A tryptophan on a β-strand was the landmark of this site on the target, a DUF6984 domain-containing protein from Gammaproteobacteria. Around it, strands and loops presented a mix of aromatic, aliphatic and polar side chains. The binder was an antibody Fv. All structures and binding effects described here were predicted by computation, and none was measured in a laboratory.

Target sequence: MRSPSSKEVQILSLLLKKAGLDFCATTLEVEPMNDGRMGSLKIGKNHELRSFGSQVAEEQYTDNDGVPFIASLYLDKEGMPYELDIWKVDFSETEVLNGNS

Starting design: VH: EVQLVESGGALVQPGRSLRLSCAASGFEIILYDMHWVRQAPGKGLEWVSGIDGLGTTIGYADSVKGRFTISRDNAKNSLYLQVNSLRAEDTALYYCVKGSPYRPSGGPRYYRLDYWGQGTLVTVSS VL: DIVMTQFPLSLPVTPGEPASISCRSSQSLLYSDGNNFLDWYLQKPGQSPQLLIYLASNRFSGVPDRFSGSGSGTDFTLKISRVEAEDVGVYYCMQNLELYTFGQGTRLEIK

Folding the sequences together gives this model.
């Protein structure tokens, strides 16, 4: 687990605000998912013991290569942040999340 | 706000063709699977066709294969259904539907049919 | 092809009482990750369908907590803990494991 990067904090903060959730993105613990470097994250401890509950927010972005992606915030069944899902339309690496800031 | 506005439905004779259109606003359709679902008068829902964001994966119900063609124009934010060789059993209200992707825990990607237009009516009658 | 069958097709209810709608699939909808590819929709009179429940048990945004979904594999249930007048309409289950297939619908009416 690690702290979110600056760009990850920007995306997570927007999604938390859209969901009306009172979590601070900088205090979340994250771990990259094996998704071809699209940038999806597991959020919080004991992820394998927790289950997907709901999607509570999403936002559309355009990556540096001009290809759009969706960022979505998932909660577990207890209502705690669970995953950030990044879905890029061509499944390529998300440059804005894997490059220098 | 998300809006889907269908058009092109009409009263036509069997064997004729129509082109149904769906204008989307409030989101970029390239990011979503788009679908047509129909409902015959007084009947249930039937999925007709779906197309992915890049137009590389297309599905059809067996009842319409070879007669219907789904397409999208992402620059115009629009979805289309070419309906050929129309039959009486194609009489229905045709909904444009947004398929929102999600993939919990890195598993398979699902699509929720989470926003539906008001539909455009196709009536096939002699 | 996956066939979806709903029971009952017509469901008269007294306001304030619970209601239960069953849905059966011809094949298991349970995926290896533990999720069931089964959604529920409500079509209110004169309206387009609206999503209620996805993945068998997850309420969609804005859906009241009196609605709940349960079941796994081939047998699924939608429950309304206390029916209100605004709940009238036709309820559909839908599988999305292999393309999309709807049940026949269950018409819920106030008696």
């Amino acid at each position: 687990m690690r702290s979110p990067s600056s760009k990850e904090v920007q995306i997570l903060s927007l999604l938390l605000k859209k969901a009306g959730l009172d979590f601070c993105a900088t205090t979340l613990e994250v771990e990259p998912m094996n998704d071809g470097r699209m940038g999806s994250l597991k959020i919080g401890k004991n992820h394998e013991l927790r289950s997907f509950g709901s999607q509570v927010a999403e936002e559309q972005y355009t990556d540096n290569d001009g290809v759009p992606f969706i960022a979505s915030l998932y909660l577990d069944k207890e209502g705690m942040p669970y995953e950030l899902d990044i879905w890029k339309v061509d499944f390529s690496e998300t440059e804005v999340l894997n490059g220098n800031s | 706000e998300v809006q889907l506005v269908e058009s092109g439905g009409a009263l036509v004779q069997p064997g004729r063709s129509l082109r149904l259109s769906c204008a989307a606003s409030g989101f970029e359709i390239i990011l979503y699977d788009m679908h047509w679902v129909r409902q015959a008068p007084g009947k249930g829902l039937e999925w007709v066709s779906g197309i992915d964001g890049l137009g590389t994966t297309i599905g059809y119900a067996d009842s319409v294969k070879g007669r219907f063609t789904i397409s999208r124009d992402n620059a115009k934010n629009s979805l289309y259904l070419q309906v050929n060789s129309l039959r009486a059993e194609d009489t229905a209200l045709y909904y444009c539907v947004k398929g929102s992707p999600y993939r919990p825990s890195g598993g398979p990607r699902y699509y929720r049919l989470d926003y539906w237009g008001q539909g455009t009516l196709v009536t096939v009658s002699s | 092809d996956i066939v979806m069958t709903q029971f009952p097709l017509s469901l008269p209810v007294t306001p304030g009482e619970p209601a239960s709608i069953s849905c059966r699939s011809s094949q298991s909808l349970l995926y290896s990750d533990g999720n069931n590819f089964l959604d529920w929709y409500l079509q209110k009179p004169g309206q387009s369908p609206q999503l209620l429940i996805y993945l068998a048990s997850n309420r969609f945004s804005g859906v009241p907590d009196r609605f709940s979904g349960s079941g796994s594999g081939t047998d699924f249930t939608l429950k309304i803990s206390r029916v209100e007048a605004e709940d009238v309409g036709v309820y559909y289950c839908m599988q999305n494991l292999e393309l999309y297939t709807f049940g026949q619908g269950t018409r819920l009416e106030i008696k």

Numbering runs sequentially along each chain. Binder residues are marked VH or VL, and unmarked residues belong to the target. Each variant was built on the incumbent, the best design so far.

## Variant 1

In VH Y32→F/P104→R/G106→Y, the old tyrosine had hydrogen-bonded to E58 and Q60 and rested on I70, the proline had met F52, and the glycine had grazed M33 and E83. Once these substitutions were introduced, the predicted interaction strengthened greatly, and the variant became the incumbent.

The pose shifted. VH R104 lay against I70 and W87, its backbone bonding to Y74, while VH Y106 covered M33 and D35 and bonded to the backbone of N34 and D35. VH R103 gained a salt bridge to E83. These gains probably outweighed the bonds lost, including those at VH 32, though no substitution could be credited alone.

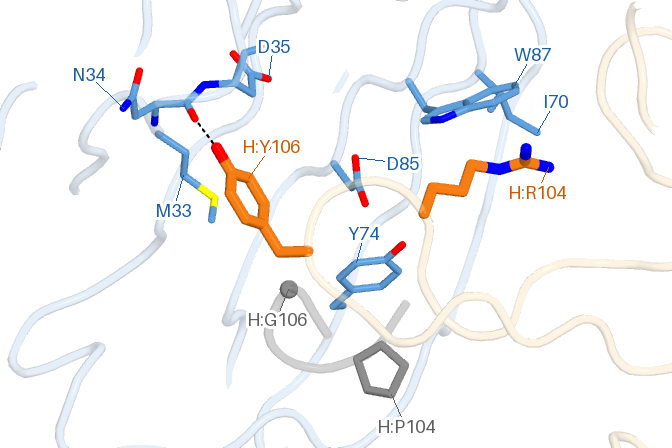
VH P104→R/G106→Y near M33, D35, I70 and W87, with old side chains gray, new ones orange and target residues blue. These views use one predicted model apiece and draw its polar contacts as dashes; some don't hold up in repeat predictions, and the text doesn't count them.

## Variant 2

Next came VH E28→L/F32→Y with VL N36→S. The glutamate had contacted Q60, the phenylalanine had only brushed E58, Q60 and I70, and the asparagine had lacked a steady partner. By the model's reckoning, this variant was a stronger binder than the incumbent, and replaced it.

VH L28 kept a backbone hydrogen bond to Q60 and added packing against P68, a good nonpolar partner for leucine. The restored hydroxyl of VH Y32 bonded to E58. Either could have offset the loss of contact between VH Y106 and D35.

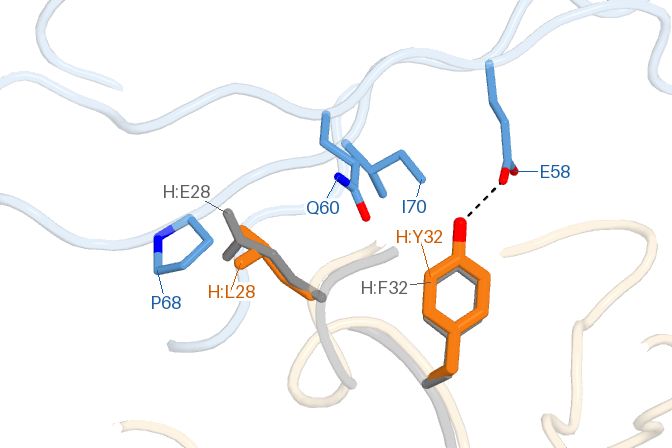
VH E28→L/F32→Y beside E58, Q60, P68 and I70.

## Variant 3

VH L31→F/Y32→R/Y102→F replaced a leucine nestled among Q60, P68, F69, I70, W87 and V89, and tyrosines contacting E58 and F52, respectively. The computed verdict was strongly detrimental, so the incumbent stayed.

VH R32 formed a salt bridge with E58 and VH F102 still met F52, but VH F31 missed W87 and V89, and VH L28 lost its hold. The larger side chains may have unseated this loop despite the charge pairing.

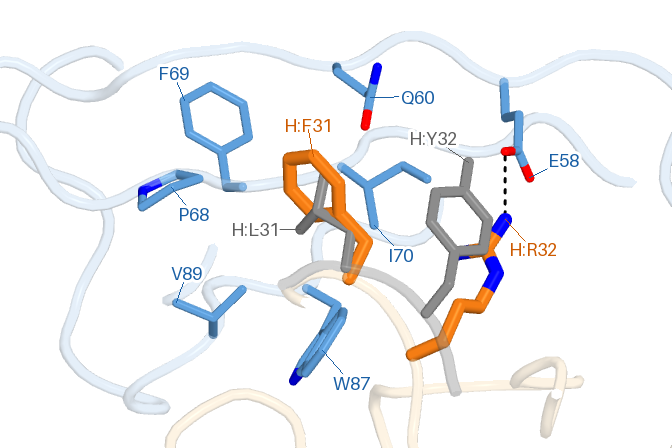
VH L31→F/Y32→R among E58, Q60, P68, I70 and W87.

## Variant 4

Before VH L28→Q/Y32→R/R103→I, the leucine had touched Q60 and P68, the tyrosine had bonded to E58, and the arginine had engaged F52, Y74 and E83. In terms of predicted binding, this was a large step backward from the incumbent.

No reliable pose emerged, so contacts could not explain the result. Isoleucine could not have preserved the salt bridge to E83, but that was only one possible cost.

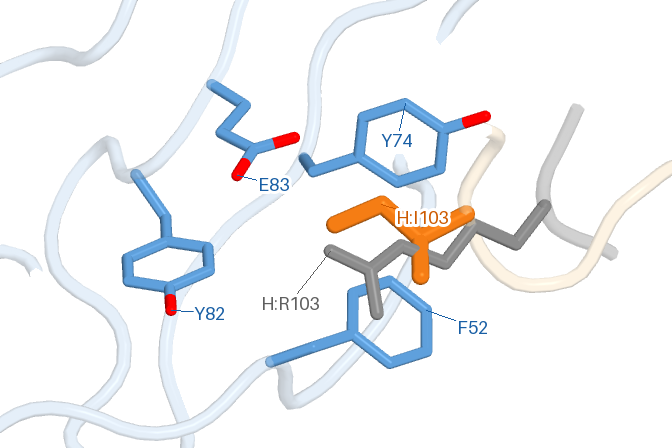
VH R103→I with F52, Y74, Y82 and E83.

## Variant 5

VH I30→Y/L54→P/R104→Q altered an isoleucine on P68 and V89, a leucine on V89, and an arginine contacting I70, Y74 and W87. Engineered into the incumbent, these substitutions sharply loosened modelled binding and were dropped.

The binder's placement was uncertain. Reshaping both aliphatic contacts with V89 while shortening the arginine may have removed too much packing.

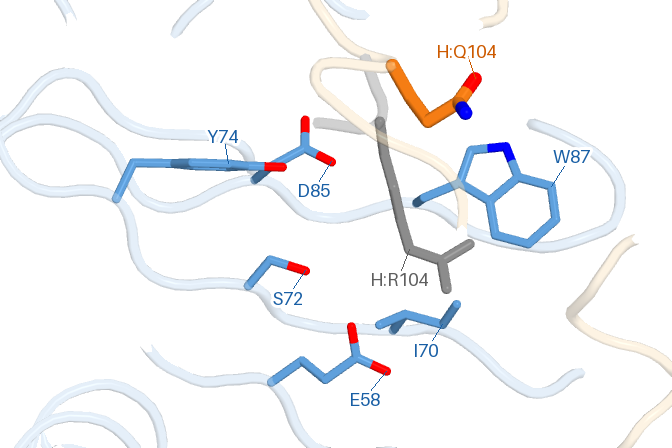
VH R104→Q near I70, Y74, D85 and W87.

## Variant 6

VH L31→R/Y32→I/R103→V removed the leucine lying among P68, I70 and W87, the tyrosine bonded to E58, and the arginine paired with E83. The set was evaluated for its effect on binding, and the prediction was highly unfavorable.

The model settled on no dependable arrangement. Placing a charge in the leucine's largely nonpolar surroundings was one plausible penalty.

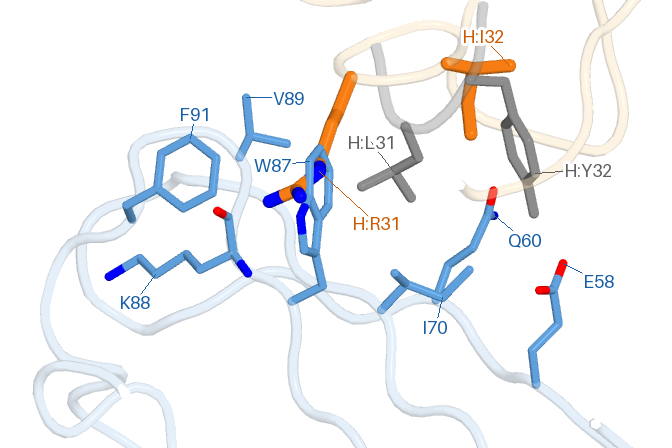
VH L31→R/Y32→I overlaid on the earlier pose, near E58, Q60, I70 and W87.

## Variant 7

VH L28→A/L54→V/R104→S shortened three side chains. The first had touched Q60 and P68, the second V89, and the third I70 and W87. With these substitutions in place, the computed interaction weakened greatly.

VH S104 found hydrogen bonds to S40, D85 and the I86 backbone, but VH A28 and VH V54 scarcely reached their partners. The new polar bonds apparently did not repay the lost packing.

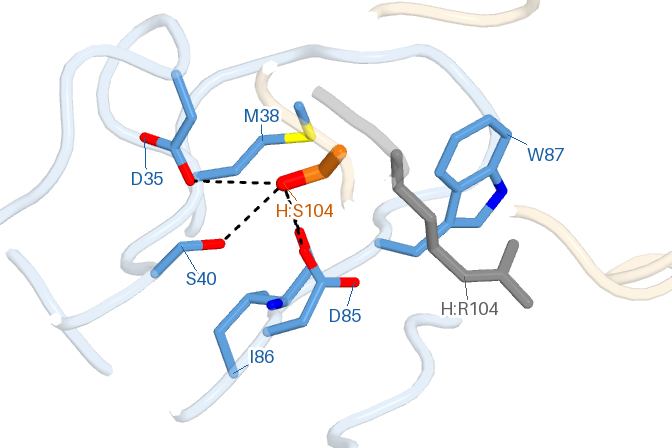
VH R104→S with S40, D85, I86 and W87.

## Variant 8

In VH Y102→N/R103→N/Y106→H, the first tyrosine had leaned on F52, the arginine had engaged F52, Y74 and E83, and the second tyrosine had met M33. The model judged this a stronger binder than the incumbent, and all three substitutions were carried forward.

In a shifted pose, VH N102 lay against W87 and VH N103 hydrogen-bonded to Y74, while VH H106 made only glancing contacts. VH L54 gained W87 and F91, and VH Y32 gained I70, although VH R104 let go of I70 and Y74. Smaller side chains may have let the binder settle around W87, and the E83 salt bridge proved dispensable in this combination.

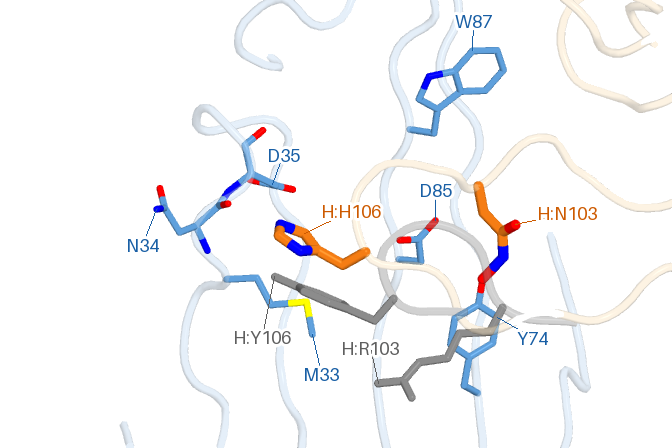
VH R103→N/Y106→H near M33, D35, Y74 and W87.

## Variant 9

VH Y32→R/Y110→K came with VL G34→A. The first tyrosine had contacted E58 and I70, the second F52, Q55 and Y74, and the glycine had skimmed K77. The predicted verdict was severely detrimental, and the incumbent stood.

Without a trustworthy pose, the cause stayed open. Flexible, charged chains were probably poor replacements for two well-packed rings.

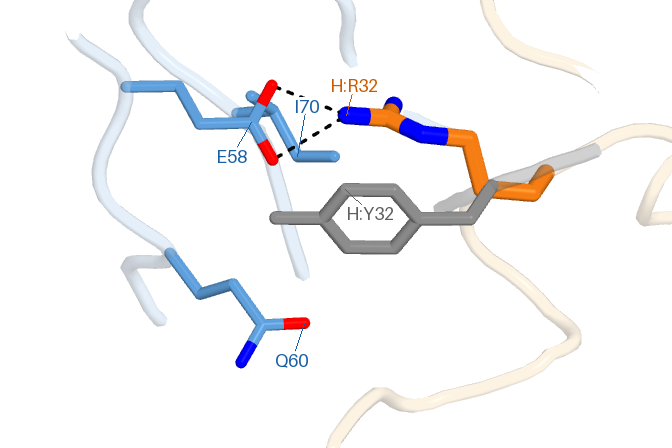
VH Y32→R beside E58, Q60 and I70.

## Variant 10

VH L54→F/P108→M with VL D33→E changed a leucine on W87 and F91, a proline on F52 and Y74, and an aspartate whose backbone bonded to K77. For modelled binding, this was a major step back from the incumbent.

The K77 bond survived, but VH F54 traded F91 for V89, VH M108 lost Y74, and VL contacts with F52 fell away. The bulkier residues seemed to fit these aromatic surfaces less well.

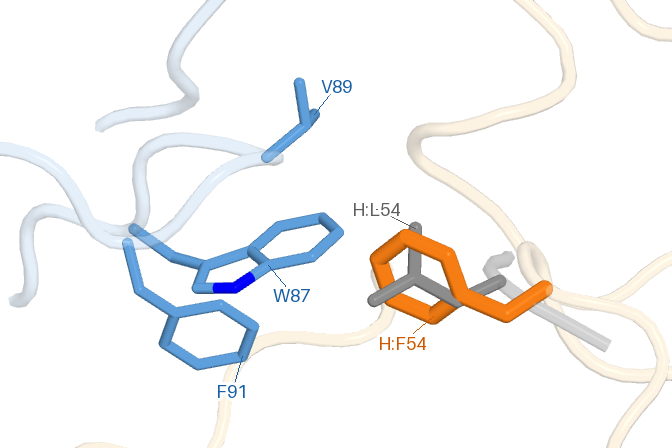
VH L54→F with W87, V89 and F91.

## Variant 11

Before VH N102→Y/H106→D/Y110→F, the asparagine had rested on W87, the histidine had brushed M33, D35 and D85, and the tyrosine had covered F52, Q55 and Y74. Built into the incumbent, the substitutions greatly loosened predicted binding.

None of the new residues made firm contact, and VH L54 left W87 and F91. Repulsion between the aspartate and the target's acids, or loss of the VH Y110 hydroxyl, may have contributed.

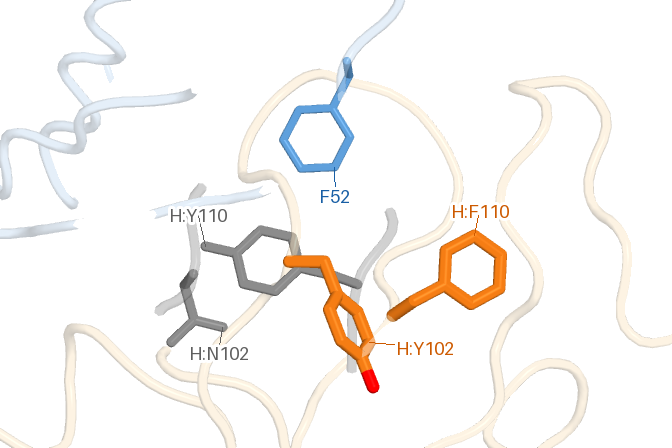
VH N102→Y/Y110→F near F52.

## Variant 12

VH F27→S/I30→E/S105→D replaced a phenylalanine grazing Q60, an isoleucine against V89, and a serine lightly touching D35 and M38. When binding was evaluated, the computed call was strongly unfavorable.

VH S27 bonded to Q60 and VH E30 still met V89, but VH L28 lost packing with Q60 and VH L54 with W87. One carboxylate against a nonpolar valine and another near D35 were likely mismatches.

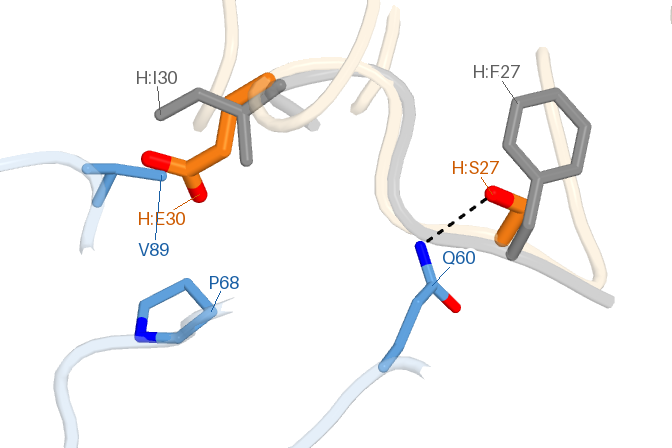
VH F27→S/I30→E with Q60, P68 and V89.

## Variant 13

VH Y110→D/R112→N with VL Y54→R changed three partners of Q55. The VH tyrosine had packed against it, while the arginine and the VL framework tyrosine had bonded to its backbone. Once these were introduced, the modelled interaction became far weaker.

The pose moved, and of the three only VH D110 still held Q55. Losing an aromatic ring and two hydrogen-bonding side chains probably undermined the grip on this strand.

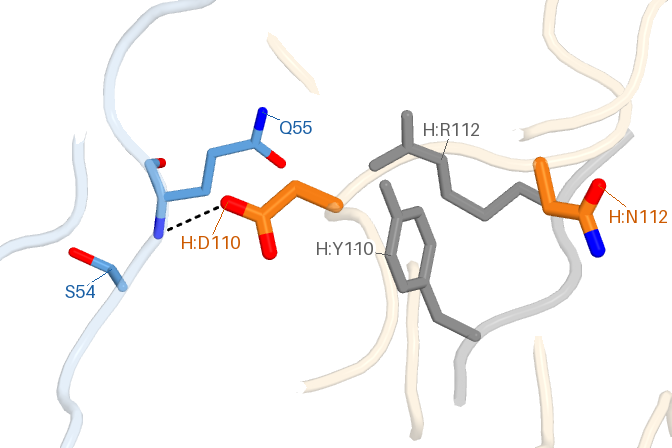
VH Y110→D/R112→N beside S54 and Q55.

## Variant 14

In VH L28→N/Y32→G/L54→Y, the outgoing residues had contacted Q60 and P68, E58 and I70, and W87 and F91, respectively. By the model's estimate, the variant bound much more weakly than the incumbent.

Its pose was too uncertain to interpret, though glycine could have supplied neither the ring nor the hydroxyl of VH Y32.

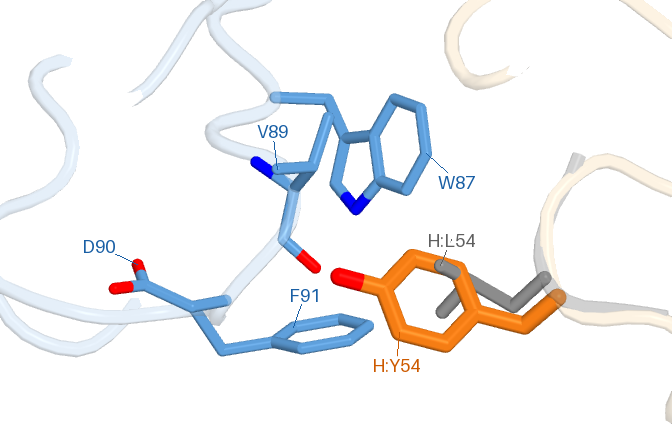
VH L54→Y overlaid on the earlier pose, near W87, V89, D90 and F91.

## Variant 15

VH P101→L/S105→L/P108→G exchanged a proline on E58 and I70, a serine skimming D35 and M38, and a proline on F52 and Y74. The verdict on predicted binding was heavily detrimental.

No clear binding geometry resulted. Because proline restricts the backbone, removing two may have cost CDR-H3 its shape as well as its contacts.

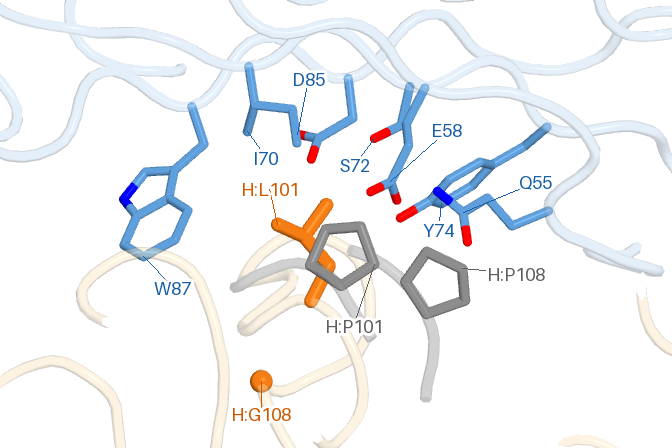
VH P101→L/P108→G among E58, I70, Y74 and W87.

## Variant 16

VH Y32→E/G107→P came with VL Y54→E. The VH tyrosine had engaged E58 and I70, the glycine had made no lasting contact, and the VL tyrosine had held S54 and Q55. In expected binding, this fell far behind the incumbent.

The binder could not be placed with confidence. A glutamate facing E58 suggested repulsion, but its share of the loss was unknown.

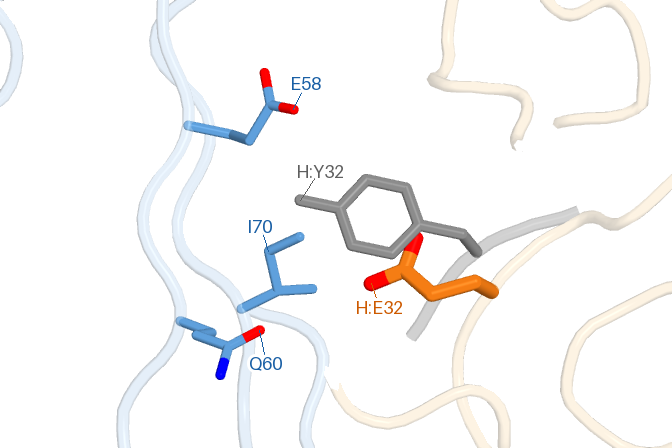
VH Y32→E overlaid on the earlier pose, beside E58, Q60 and I70.

## What the target wanted

Variant 8 was the best design overall, with far better predicted binding than the start and a confidently modelled interface. It carried VH E28→L/Y102→N/R103→N/P104→R/G106→H and VL N36→S.

Final design: VH: EVQLVESGGALVQPGRSLRLSCAASGFLIILYDMHWVRQAPGKGLEWVSGIDGLGTTIGYADSVKGRFTISRDNAKNSLYLQVNSLRAEDTALYYCVKGSPNNRSHGPRYYRLDYWGQGTLVTVSS VL: DIVMTQFPLSLPVTPGEPASISCRSSQSLLYSDGNSFLDWYLQKPGQSPQLLIYLASNRFSGVPDRFSGSGSGTDFTLKISRVEAEDVGVYYCMQNLELYTFGQGTRLEIK

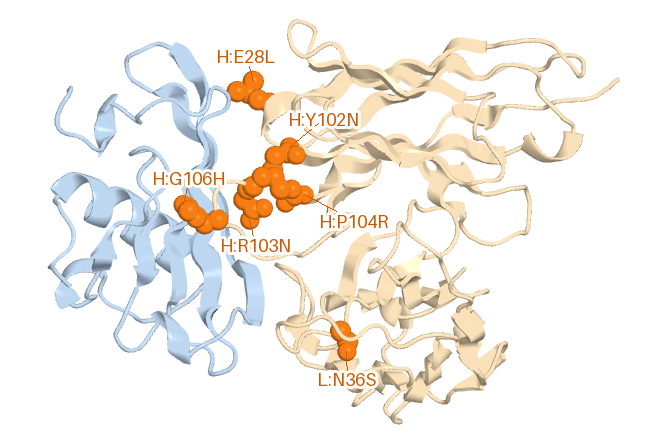
The final complex, with the target pale blue, the binder pale orange and side chains that differ from the start as orange spheres.

Because substitutions always came in groups, preferences at single positions remained inferences. The predictions favored medium-sized aliphatic residues at VH 28, 30, 31 and 54, covering the patch formed by P68, I70, W87, V89 and F91. At VH 32 they favored an aromatic ring, with tyrosine also offering a hydrogen bond to E58.

In CDR-H3, they favored asparagines at VH 102 and 103 against W87 and Y74, prolines at VH 101 and 108, and tyrosine at VH 110 over F52 and Y74. VH R112 and VL Y54 supplied hydrogen bonds to Q55, and VL D33 and VL N35 to K77.

The predictions disfavored combinations that put a charge at VH 30, 31, 32 or 110, added acids near the target's own, resized VH L54 or removed the prolines. A new salt bridge or hydrogen bond did not rescue the variants that gave up packing around P68 and W87.